Shaping a minibinder against a RES family NAD+ phosphorylase

The starting design was a 66-residue helical minibinder, modelled against a RES family NAD+ phosphorylase from a Deltaproteobacteria bacterium. Nothing here was measured in a laboratory: every structure and every effect on binding is a computed prediction.

Target sequence: MASLRRRTFRDLEGKGLEVIVCRHISSQYEPLNSSGSLKAGGRWNPTGEYGALYSALEEETAIAELHRLAQRQGLNLDDLAPRDLVSIRVSLSKVLDLTDKKILERVGISESDIVGNDASLCLEISRLARAAGFEAILAPSATKKGAVLVVFPDRLRPASRLEVVGKKKIL

Starting design: HVLTDEEQIAKIRARVNRLLEKMAKEDSAQLKILQAEAKDGAKTLAQWKDVLTQVKQLLNEFIPQQ

Folding the sequences together gives this model.
């Protein structure tokens, strides 16, 4: 049984990250919009408290996330159209890396604890990470295909950058 | 067989009603407007397509991120 070690979060070292990530988003929104997640919530952000920018390290993962979204909401994929796939260059200095087994061990959880249908532990981790000064979480995708990067725009450090480098319609 | 306007309208109305039901508990002025629009059957095919577009746009405001 997972036993989250809440006090360790303030002592965790952050991961520097410079990569191109991608996200699917309704074509009605600007590419870096996080107001939708603020309103609706998500796996890594509670409804109405703070927004998060959801992305994936690979396009295949972002597509799998889109399919999972439709399935879990009982929607046809076309109900989510029109949809863009946006590529973003990110430069971050304090990322909580939940794909790292050493980090998972230190906080007292396993990958299976954070990829399931119940997101309550993910939401608690999100709050702890933000309180400890992390600007983003890198985590295994709940699709079990690759990794996602979840950025907290209100926690970005002054030197951190998000730059849209591509956009294409995928629906 | 090519669908008539009446047949297309029936399919769109069914989609609109299904999507509005998924949002039925939300507190949104736009939702109330679209619910009223969906009850008014005196619309052309083009008008029903526009209603569906607006319903899909509203749906994206309420879908939790994964």
């Amino acid at each position: 049984m997972a036993s989250l070690r809440r006090r360790t979060f303030r002592d965790l070292e952050g991961k520097g990250l410079e990569v191109i990530v991608c996200r699917h988003i309704s074509s009605q929104y600007e590419p870096l919009n996080s107001s939708g997640s603020l309103k609706a919530g998500g796996r890594w952000n509670p409804t109405g408290e703070y927004g998060a920018l959801y992305s994936a390290l690979e396009e295949e993962t972002a597509i799998a996330e889109l399919h999972r979204l439709a399935q879990r909401q009982g929607l046809n994929l076309d109900d989510l159209a029109p949809r863009d796939l946006v590529s973003i260059r990110v430069s971050l200095s304090k990322v909580l890396d939940l794909t790292d087994k050493k980090i998972l061990e230190r906080v007292g959880i396993s990958e299976s604890d954070i990829v399931g249908n119940d997101a309550s532990l993910c939401l608690e981790i999100s709050r702890l990470a933000r309180a400890a000064g992390f600007e983003a979480i890198l985590a295994p995708s709940a699709t079990k295909k690759g990794a996602v990067l979840v950025v907290f725009p209100d926690r970005l450090r002054p030197a951190s950058r998000l730059e849209v480098v591509g956009k294409k319609k995928i629906l | 067989h090519v669908l008539t306007d009446e047949e297309q309208i029936a399919k769109i109305r069914a989609r609109v009603n299904r999507l509005l039901e998924k949002m039925a508990k939300e507190d949104s002025a736009q939702l109330k407007i679209l619910q009223a629009e969906a009850k008014d059957g005196a619309k052309t095919l083009a008008q029903w397509k526009d209603v569906l577009t607006q319903v899909k746009q509203l749906l994206n405001e309420f879908i939790p991120q994964q």

The binder sat on the target with two helices and its tail. From its first helix, Arg15 and Arg18 reached the acidic patch formed by the target's Asp78 and Asp79, with Leu19 and Lys22 alongside. Its third helix, from Lys56 to Phe62, spanned that patch and the target's Ser26, Gln28, Lys39, Leu75 and Arg83. The tail, Ile63 to Gln66, lay against the target's Leu69 and the region around Gly41. Each substitution below was made in the binder and compared with the working design, the best one up to that point.

1. Gln65→Tyr, in the tail, was predicted to bind more tightly. The glutamine had touched the target's Ser37 and Tyr54 while its backbone hydrogen-bonded to those of Gly41 and Arg43. Tyrosine kept all of this and also reached Gly36 and Ala40, so its broad ring probably filled the site more completely. This mutant became the working design.

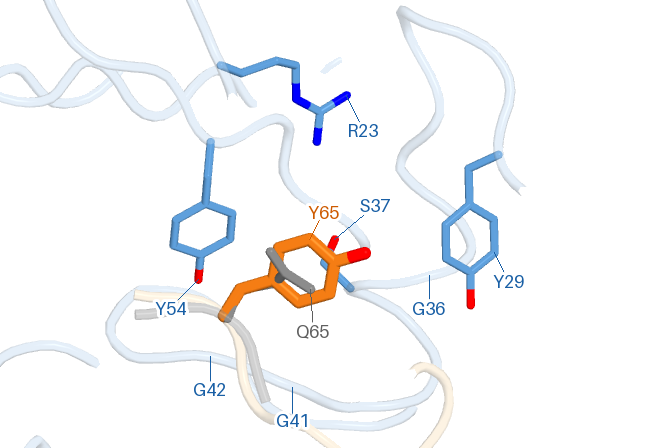
Close-up of Gln65→Tyr, with the old side chain gray, the new one orange, and target residues including Gly36, Ser37, Gly41 and Tyr54 blue. Throughout, dashed lines are the polar contacts of just the one model drawn; the text counts only contacts that most of the models share.

2. Leu19→Arg with Asn60→Arg gave a large predicted loss. Leu19 had rested against the target's Asp79, and Asn60 had touched Ser26 and hydrogen-bonded to Arg83. The mutant could not be placed reliably, leaving no new contacts to interpret. An arginine facing the target's Arg83 might have been repelled, but either substitution could have been responsible.

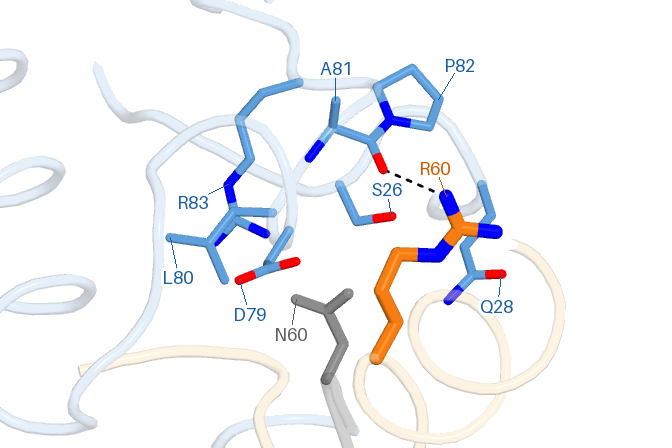
Close-up of Asn60→Arg with the target's Ser26, Gln28 and Arg83.

3. With Arg18→Ala and Lys56→Glu, the binder was predicted to bind far more weakly. Arg18 had formed a salt bridge with the target's Asp79, while Lys56 had lain against Asp79 and hydrogen-bonded to the backbone at Asp78 and Ala81. No trustworthy arrangement emerged for the mutant. Removing two positive charges and adding a negative one plausibly made a poor match for the acidic patch.

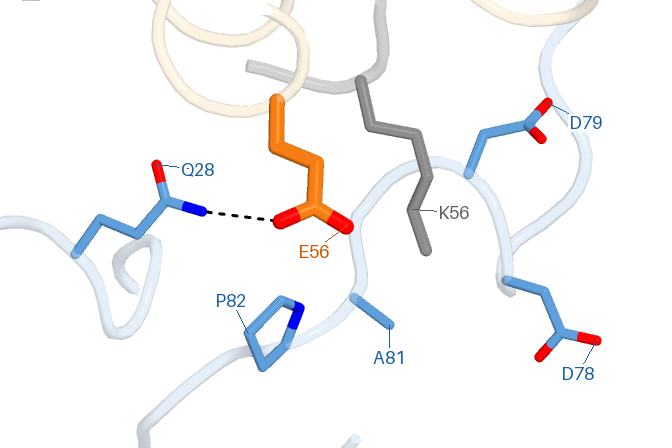
Close-up of Lys56→Glu with the target's Asp78, Asp79 and Ala81.

4. Pro64→Tyr brought a predicted loss. This tail proline had only grazed the target, whereas tyrosine lay against Gly41 and Gly42 and made hydrogen bonds with Gly42 and Gln73. The binder's Ile63 meanwhile traded the target's Gln73 for Leu80. The added contacts did not explain the loss; perhaps proline's rigidity had helped hold the tail in shape.

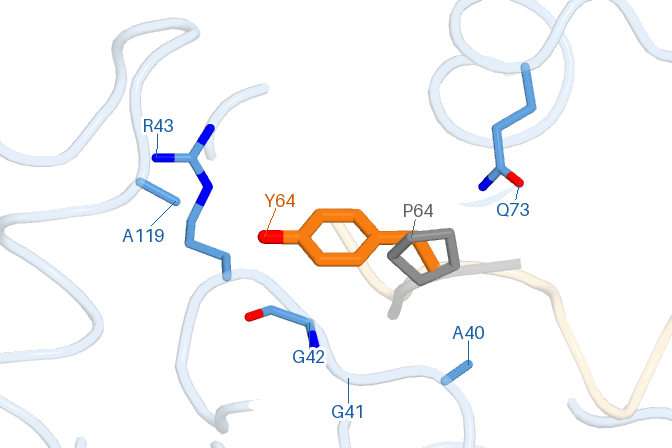
Close-up of Pro64→Tyr with the target's Gly41, Gly42 and Gln73.

5. For Leu59→Tyr, in the third helix, the predicted loss was large. Leucine had made a hydrophobic contact with the target's Leu75, and with tyrosine there the model found no dependable way to seat the binder. A wide, rigid ring may have been hard to accommodate at this spot.

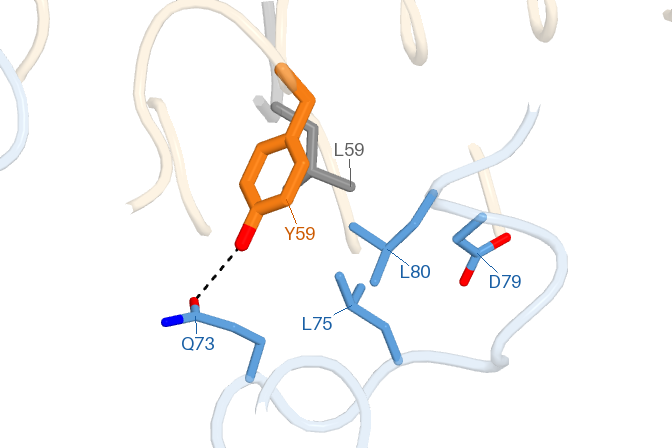
Close-up of Leu59→Tyr with the target's Gln73, Leu75 and Leu80.

6. Lys22→Thr together with Gln57→Asn was predicted to bind much more weakly. From the first helix, Lys22 had hydrogen-bonded to the backbone of the target's Gln73 and Gly74 and leaned on Leu75; the short threonine made no lasting contact. Asn57 preserved glutamine's contacts with the target's Gln28. That pointed to the lost reach of the lysine, though neither substitution was tested alone.

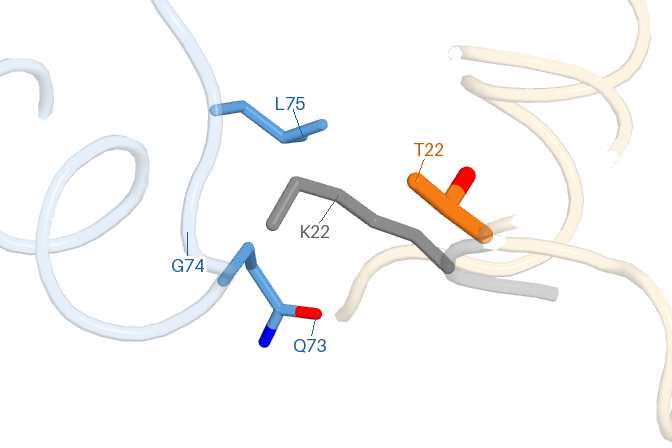
Close-up of Lys22→Thr with the target's Gln73, Gly74 and Leu75.

7. Tyr65→Thr and Gln66→Phe, at the tip of the tail, produced a large predicted loss. Threonine retained only the contact with the target's Ser37, giving up the backbone hydrogen bonds to Gly41 and Arg43. Phenylalanine exchanged glutamine's hydrogen bond to Arg68 and contact with Leu69 for contacts with the target's Tyr54, Glu65 and Val148. These apparently could not replace the tail's former anchoring.

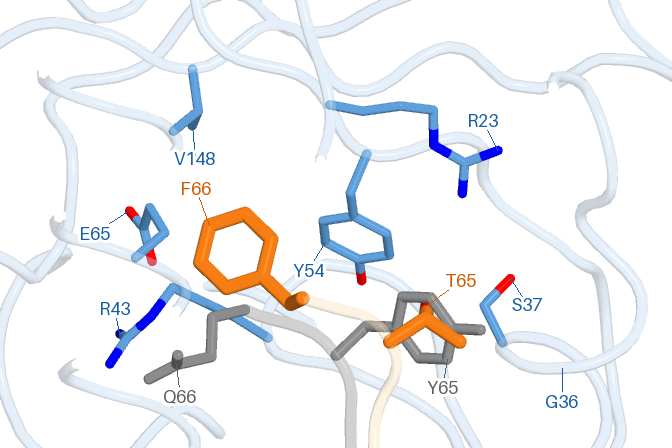
Close-up of Tyr65→Thr and Gln66→Phe with the target's Ser37, Arg43, Tyr54, Glu65 and Val148.

8. The mutant carrying Arg15→Asp and Arg18→Asn was predicted to bind more weakly. Both arginines had formed salt bridges with the target's Asp79, and Arg15 with Asp78 as well. Neither replacement held on to the target. Both were probably too short, and the aspartate also had the same charge as the patch.

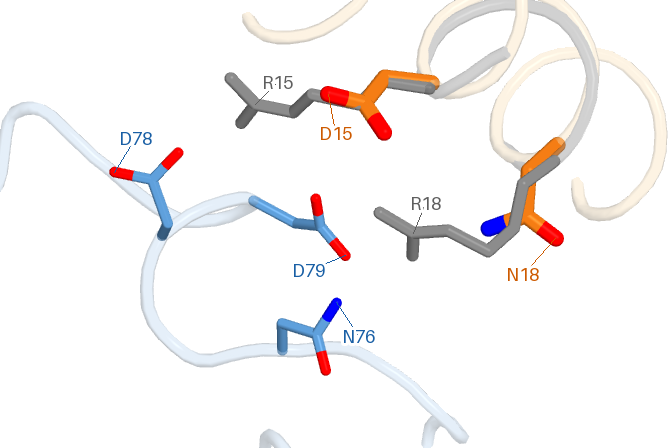
Close-up of Arg15→Asp and Arg18→Asn with the target's Asn76, Asp78 and Asp79.

9. Arg15→Gln with Asn60→Gln yielded a predicted gain. Gln15 replaced the salt bridges to the target's Asp78 and Asp79 with hydrogen bonds. Gln60, one carbon longer than asparagine, kept the target's Ser26 and Arg83 and added Gln28 and Tyr29, while the binder's Ile63 picked up Leu75. The extra reach may have helped, but the credit belonged to the pair, and both were carried into the working design.

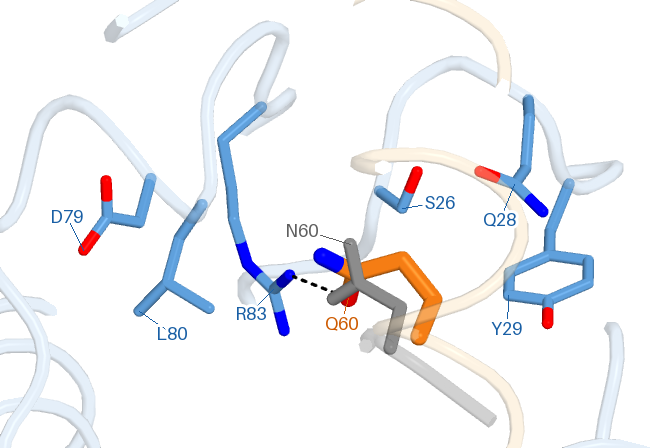
Close-up of Asn60→Gln with the target's Ser26, Gln28, Tyr29 and Arg83.

10. Leu19→Phe plus Ile63→Ser was predicted to bind far more weakly. Leu19 had touched the target's Asp79, and Ile63 had nestled among Leu69, Gln73 and Leu75. The mutant's position on the target was too uncertain to read. A small polar serine would leave those leucines poorly covered, although the bulkier phenylalanine could also have interfered.

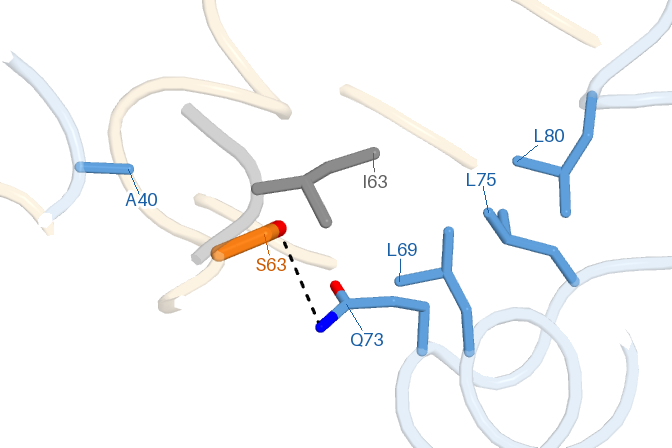
Close-up of Ile63→Ser with the target's Leu69, Gln73 and Leu75.

11. A large predicted loss followed Gln60→Asn and Ile63→Asp. Asn60 hydrogen-bonded to the target's Ser26 and Gln28 but no longer reached Tyr29 or Arg83. Asp63 left the leucine surface and formed a salt bridge with Arg83, while the binder's Lys56 and Glu61 lost contacts with the target's Asp78 and Lys39. The new charge pair seemed a poor trade for hydrophobic contact and a shifted interface.

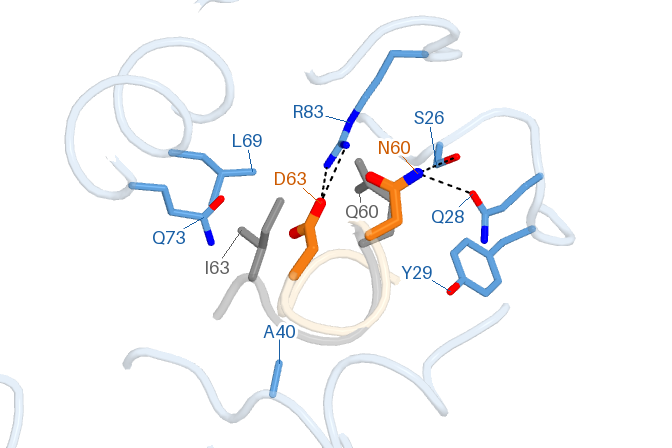
Close-up of Gln60→Asn and Ile63→Asp with the target's Ser26, Gln28, Leu69 and Arg83.

12. Gln15→Glu combined with Leu19→Lys was predicted to bind much more weakly. Lys19 added a salt bridge where leucine had simply touched the target's Asp79, but Glu15 put a negative charge near that same aspartate in place of two hydrogen bonds. The binder's Arg18 also lost its bridge to Asp79. Repulsion, and perhaps competition for one carboxylate, may have outweighed the new pairing.

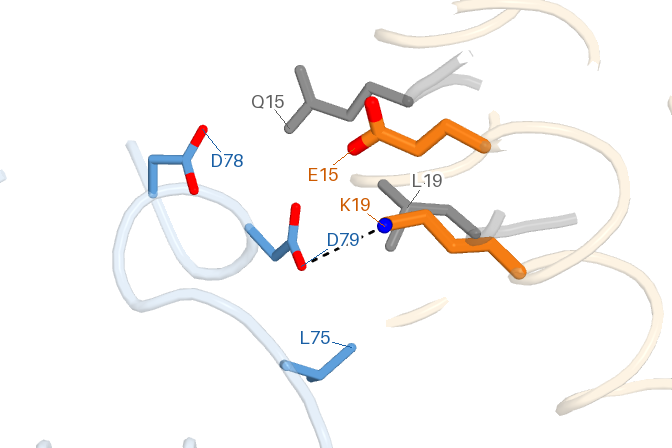
Close-up of Gln15→Glu and Leu19→Lys with the target's Leu75, Asp78 and Asp79.

13. Lys56→Leu and Leu59→Pro, both in the third helix, gave a large predicted loss. Leu56 could not reproduce lysine's salt bridge and hydrogen bond with the target's Asp78, and only brushed the surface. Pro59 no longer met Leu75. Because proline lacks the backbone hydrogen that a helix uses, it may also have distorted this stretch, consistent with the binder's Gln57 losing its hydrogen bond to the target's Gln28.

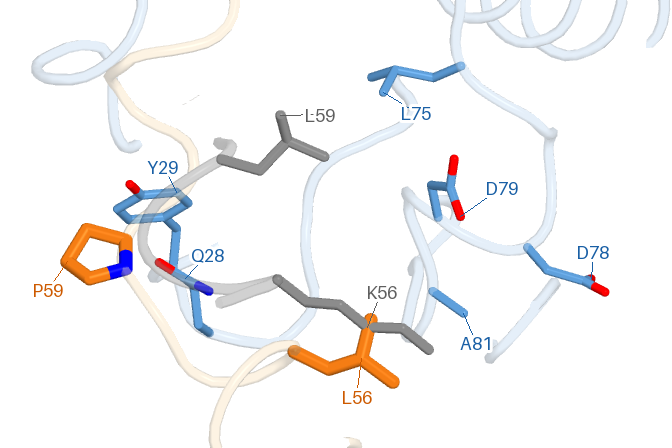
Close-up of Lys56→Leu and Leu59→Pro with the target's Gln28, Leu75, Asp78 and Asp79.

14. Leu59→Arg left predicted binding about the same. Arginine gave up leucine's contact with the target's Leu75 and hydrogen-bonded to Gln73 instead, apparently an even exchange. Its flexible chain could presumably find room in a way that tyrosine's ring had not. The working design kept leucine.

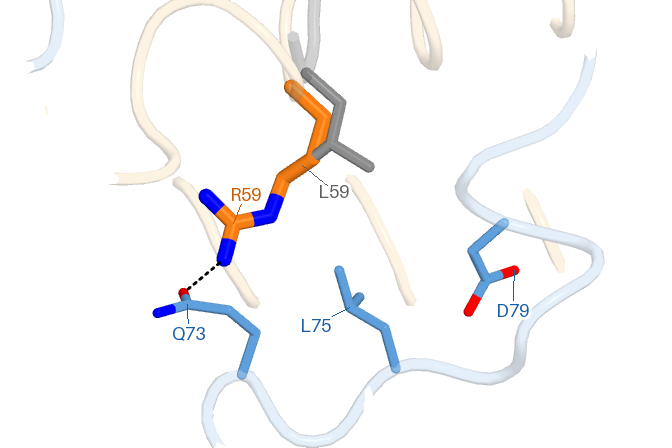
Close-up of Leu59→Arg with the target's Gln73, Leu75 and Asp79.

15. Tyr65→His made no appreciable difference to predicted binding. Histidine touched the target's Gly36, Ser37 and Tyr54, as tyrosine had, and preserved the backbone hydrogen bonds to Gly41 and Arg43. This suggested that a flat ring mattered more than tyrosine's hydroxyl. Tyrosine stayed in place.

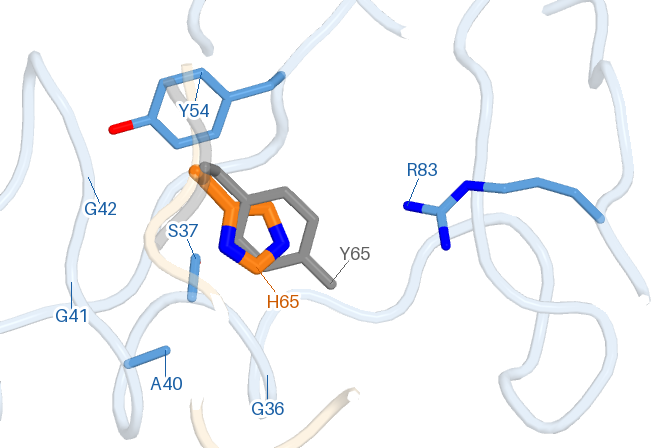
Close-up of Tyr65→His with the target's Gly36, Ser37, Gly41 and Tyr54.

16. With Lys25→Gly and Glu26→Lys, the binder was predicted to bind more tightly. Both positions lay in the loop after the first helix, and neither made stable contact with the target before or after. Farther away, the binder's Tyr65 gained contact with the target's Ala40, and Gln66 with Leu69. The contacts offered no direct explanation, though a change in loop shape or charge was possible. The pair joined the working design.

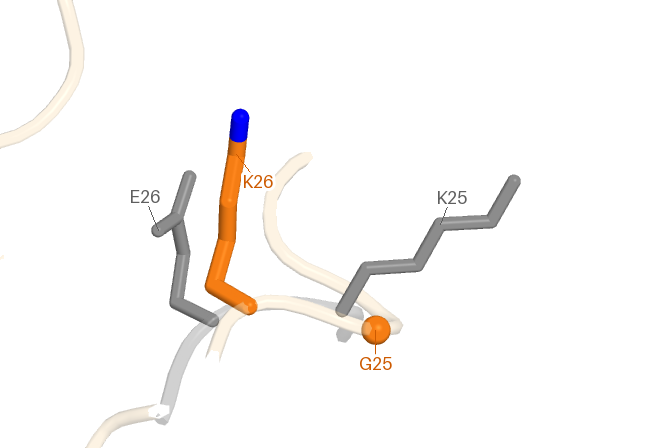
Close-up of Lys25→Gly and Glu26→Lys, with no target residue near enough to be drawn.

17. Gln15→Glu with Lys56→Leu resulted in a large predicted loss. Glu15 again faced the like charge of the target's Asp79 instead of hydrogen-bonding to the patch. Leu56 still touched Asp79 but lost both of lysine's polar links to Asp78. Each substitution probably worsened the charge match, though their shares could not be separated.

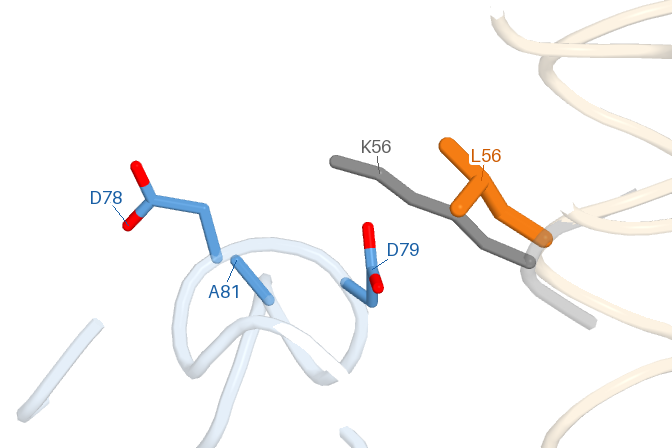
Close-up of Lys56→Leu with the target's Asp78, Asp79 and Ala81.

18. Glu61→Gln and Pro64→Leu together were predicted to bind more weakly. At the end of the third helix, Gln61 stayed against the target's Lys39 but could not form glutamate's salt bridge. Leu64 made a firmer contact with Gly41 than proline had, yet the binder's Gln66 let go of the target's Arg68 and Leu69. The missing charge, a rearranged tail or both could have accounted for the loss.

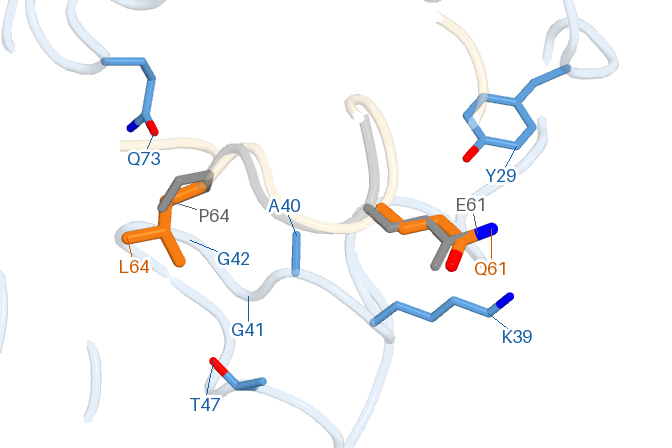
Close-up of Glu61→Gln and Pro64→Leu with the target's Lys39, Ala40 and Gly41.

19. Leu19→Ile with Leu59→Tyr was predicted to bind far more weakly. Ile19 touched the target's Asp79 as leucine had, and Tyr59 kept Leu75 while adding a hydrogen bond to Gln73. However, the binder's Lys56 lost its salt bridge, and its Ile63 and Gln66 lost the target's Gln73 and Leu69. Since Tyr59 alone had already brought a large predicted loss, its ring displacing neighbours was the likelier cause.

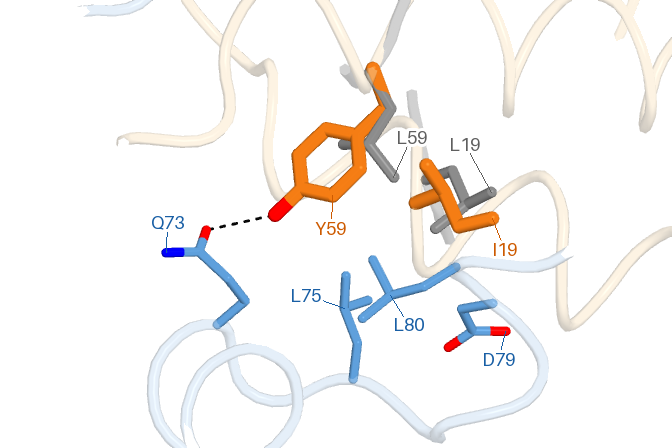
Close-up of Leu19→Ile and Leu59→Tyr with the target's Gln73, Leu75 and Asp79.

The best design overall was mutant 16, which carried Arg15→Gln, Lys25→Gly, Glu26→Lys, Asn60→Gln and Gln65→Tyr. It was predicted to bind far more tightly than the starting design, and its interface was modelled with confidence.

Final design: HVLTDEEQIAKIRAQVNRLLEKMAGKDSAQLKILQAEAKDGAKTLAQWKDVLTQVKQLLQEFIPYQ

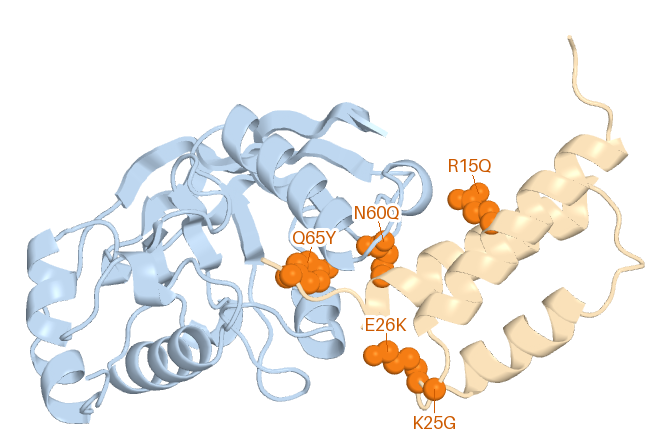
The whole final complex, with the target pale blue, the binder pale orange and the side chains that differ from the start shown as orange spheres.

At the target's Asp78 and Asp79, the predictions favored positive or neutral hydrogen-bonding side chains with enough reach: the binder's Gln15, Arg18 and Lys56, with Leu19 beside them. Nearby, they favored a long Lys22 for the backbone of the target's Gln73 and Gly74. Along the third helix, the preferred set was leucine or arginine at 59, glutamine at 60 for the target's Ser26, Gln28, Tyr29 and Arg83, and glutamate at 61 for Lys39.

In the tail, the predictions favored proline at 64, hydrophobic Ile63 against the target's Leu69, and tyrosine or histidine at 65, with its backbone paired to the target's Gly41 and Arg43. Gln66 supplied a hydrogen bond to Arg68. Gly25 and Lys26 were favored together in the binder's loop, for unclear reasons.

Many of these preferences came from paired substitutions, so they were less certain for individual residues. With that caution, the predictions argued against acidic residues facing the aspartate patch, tyrosine or proline at 59, small polar residues at 63, and any new contact gained at the expense of the neighbouring ones.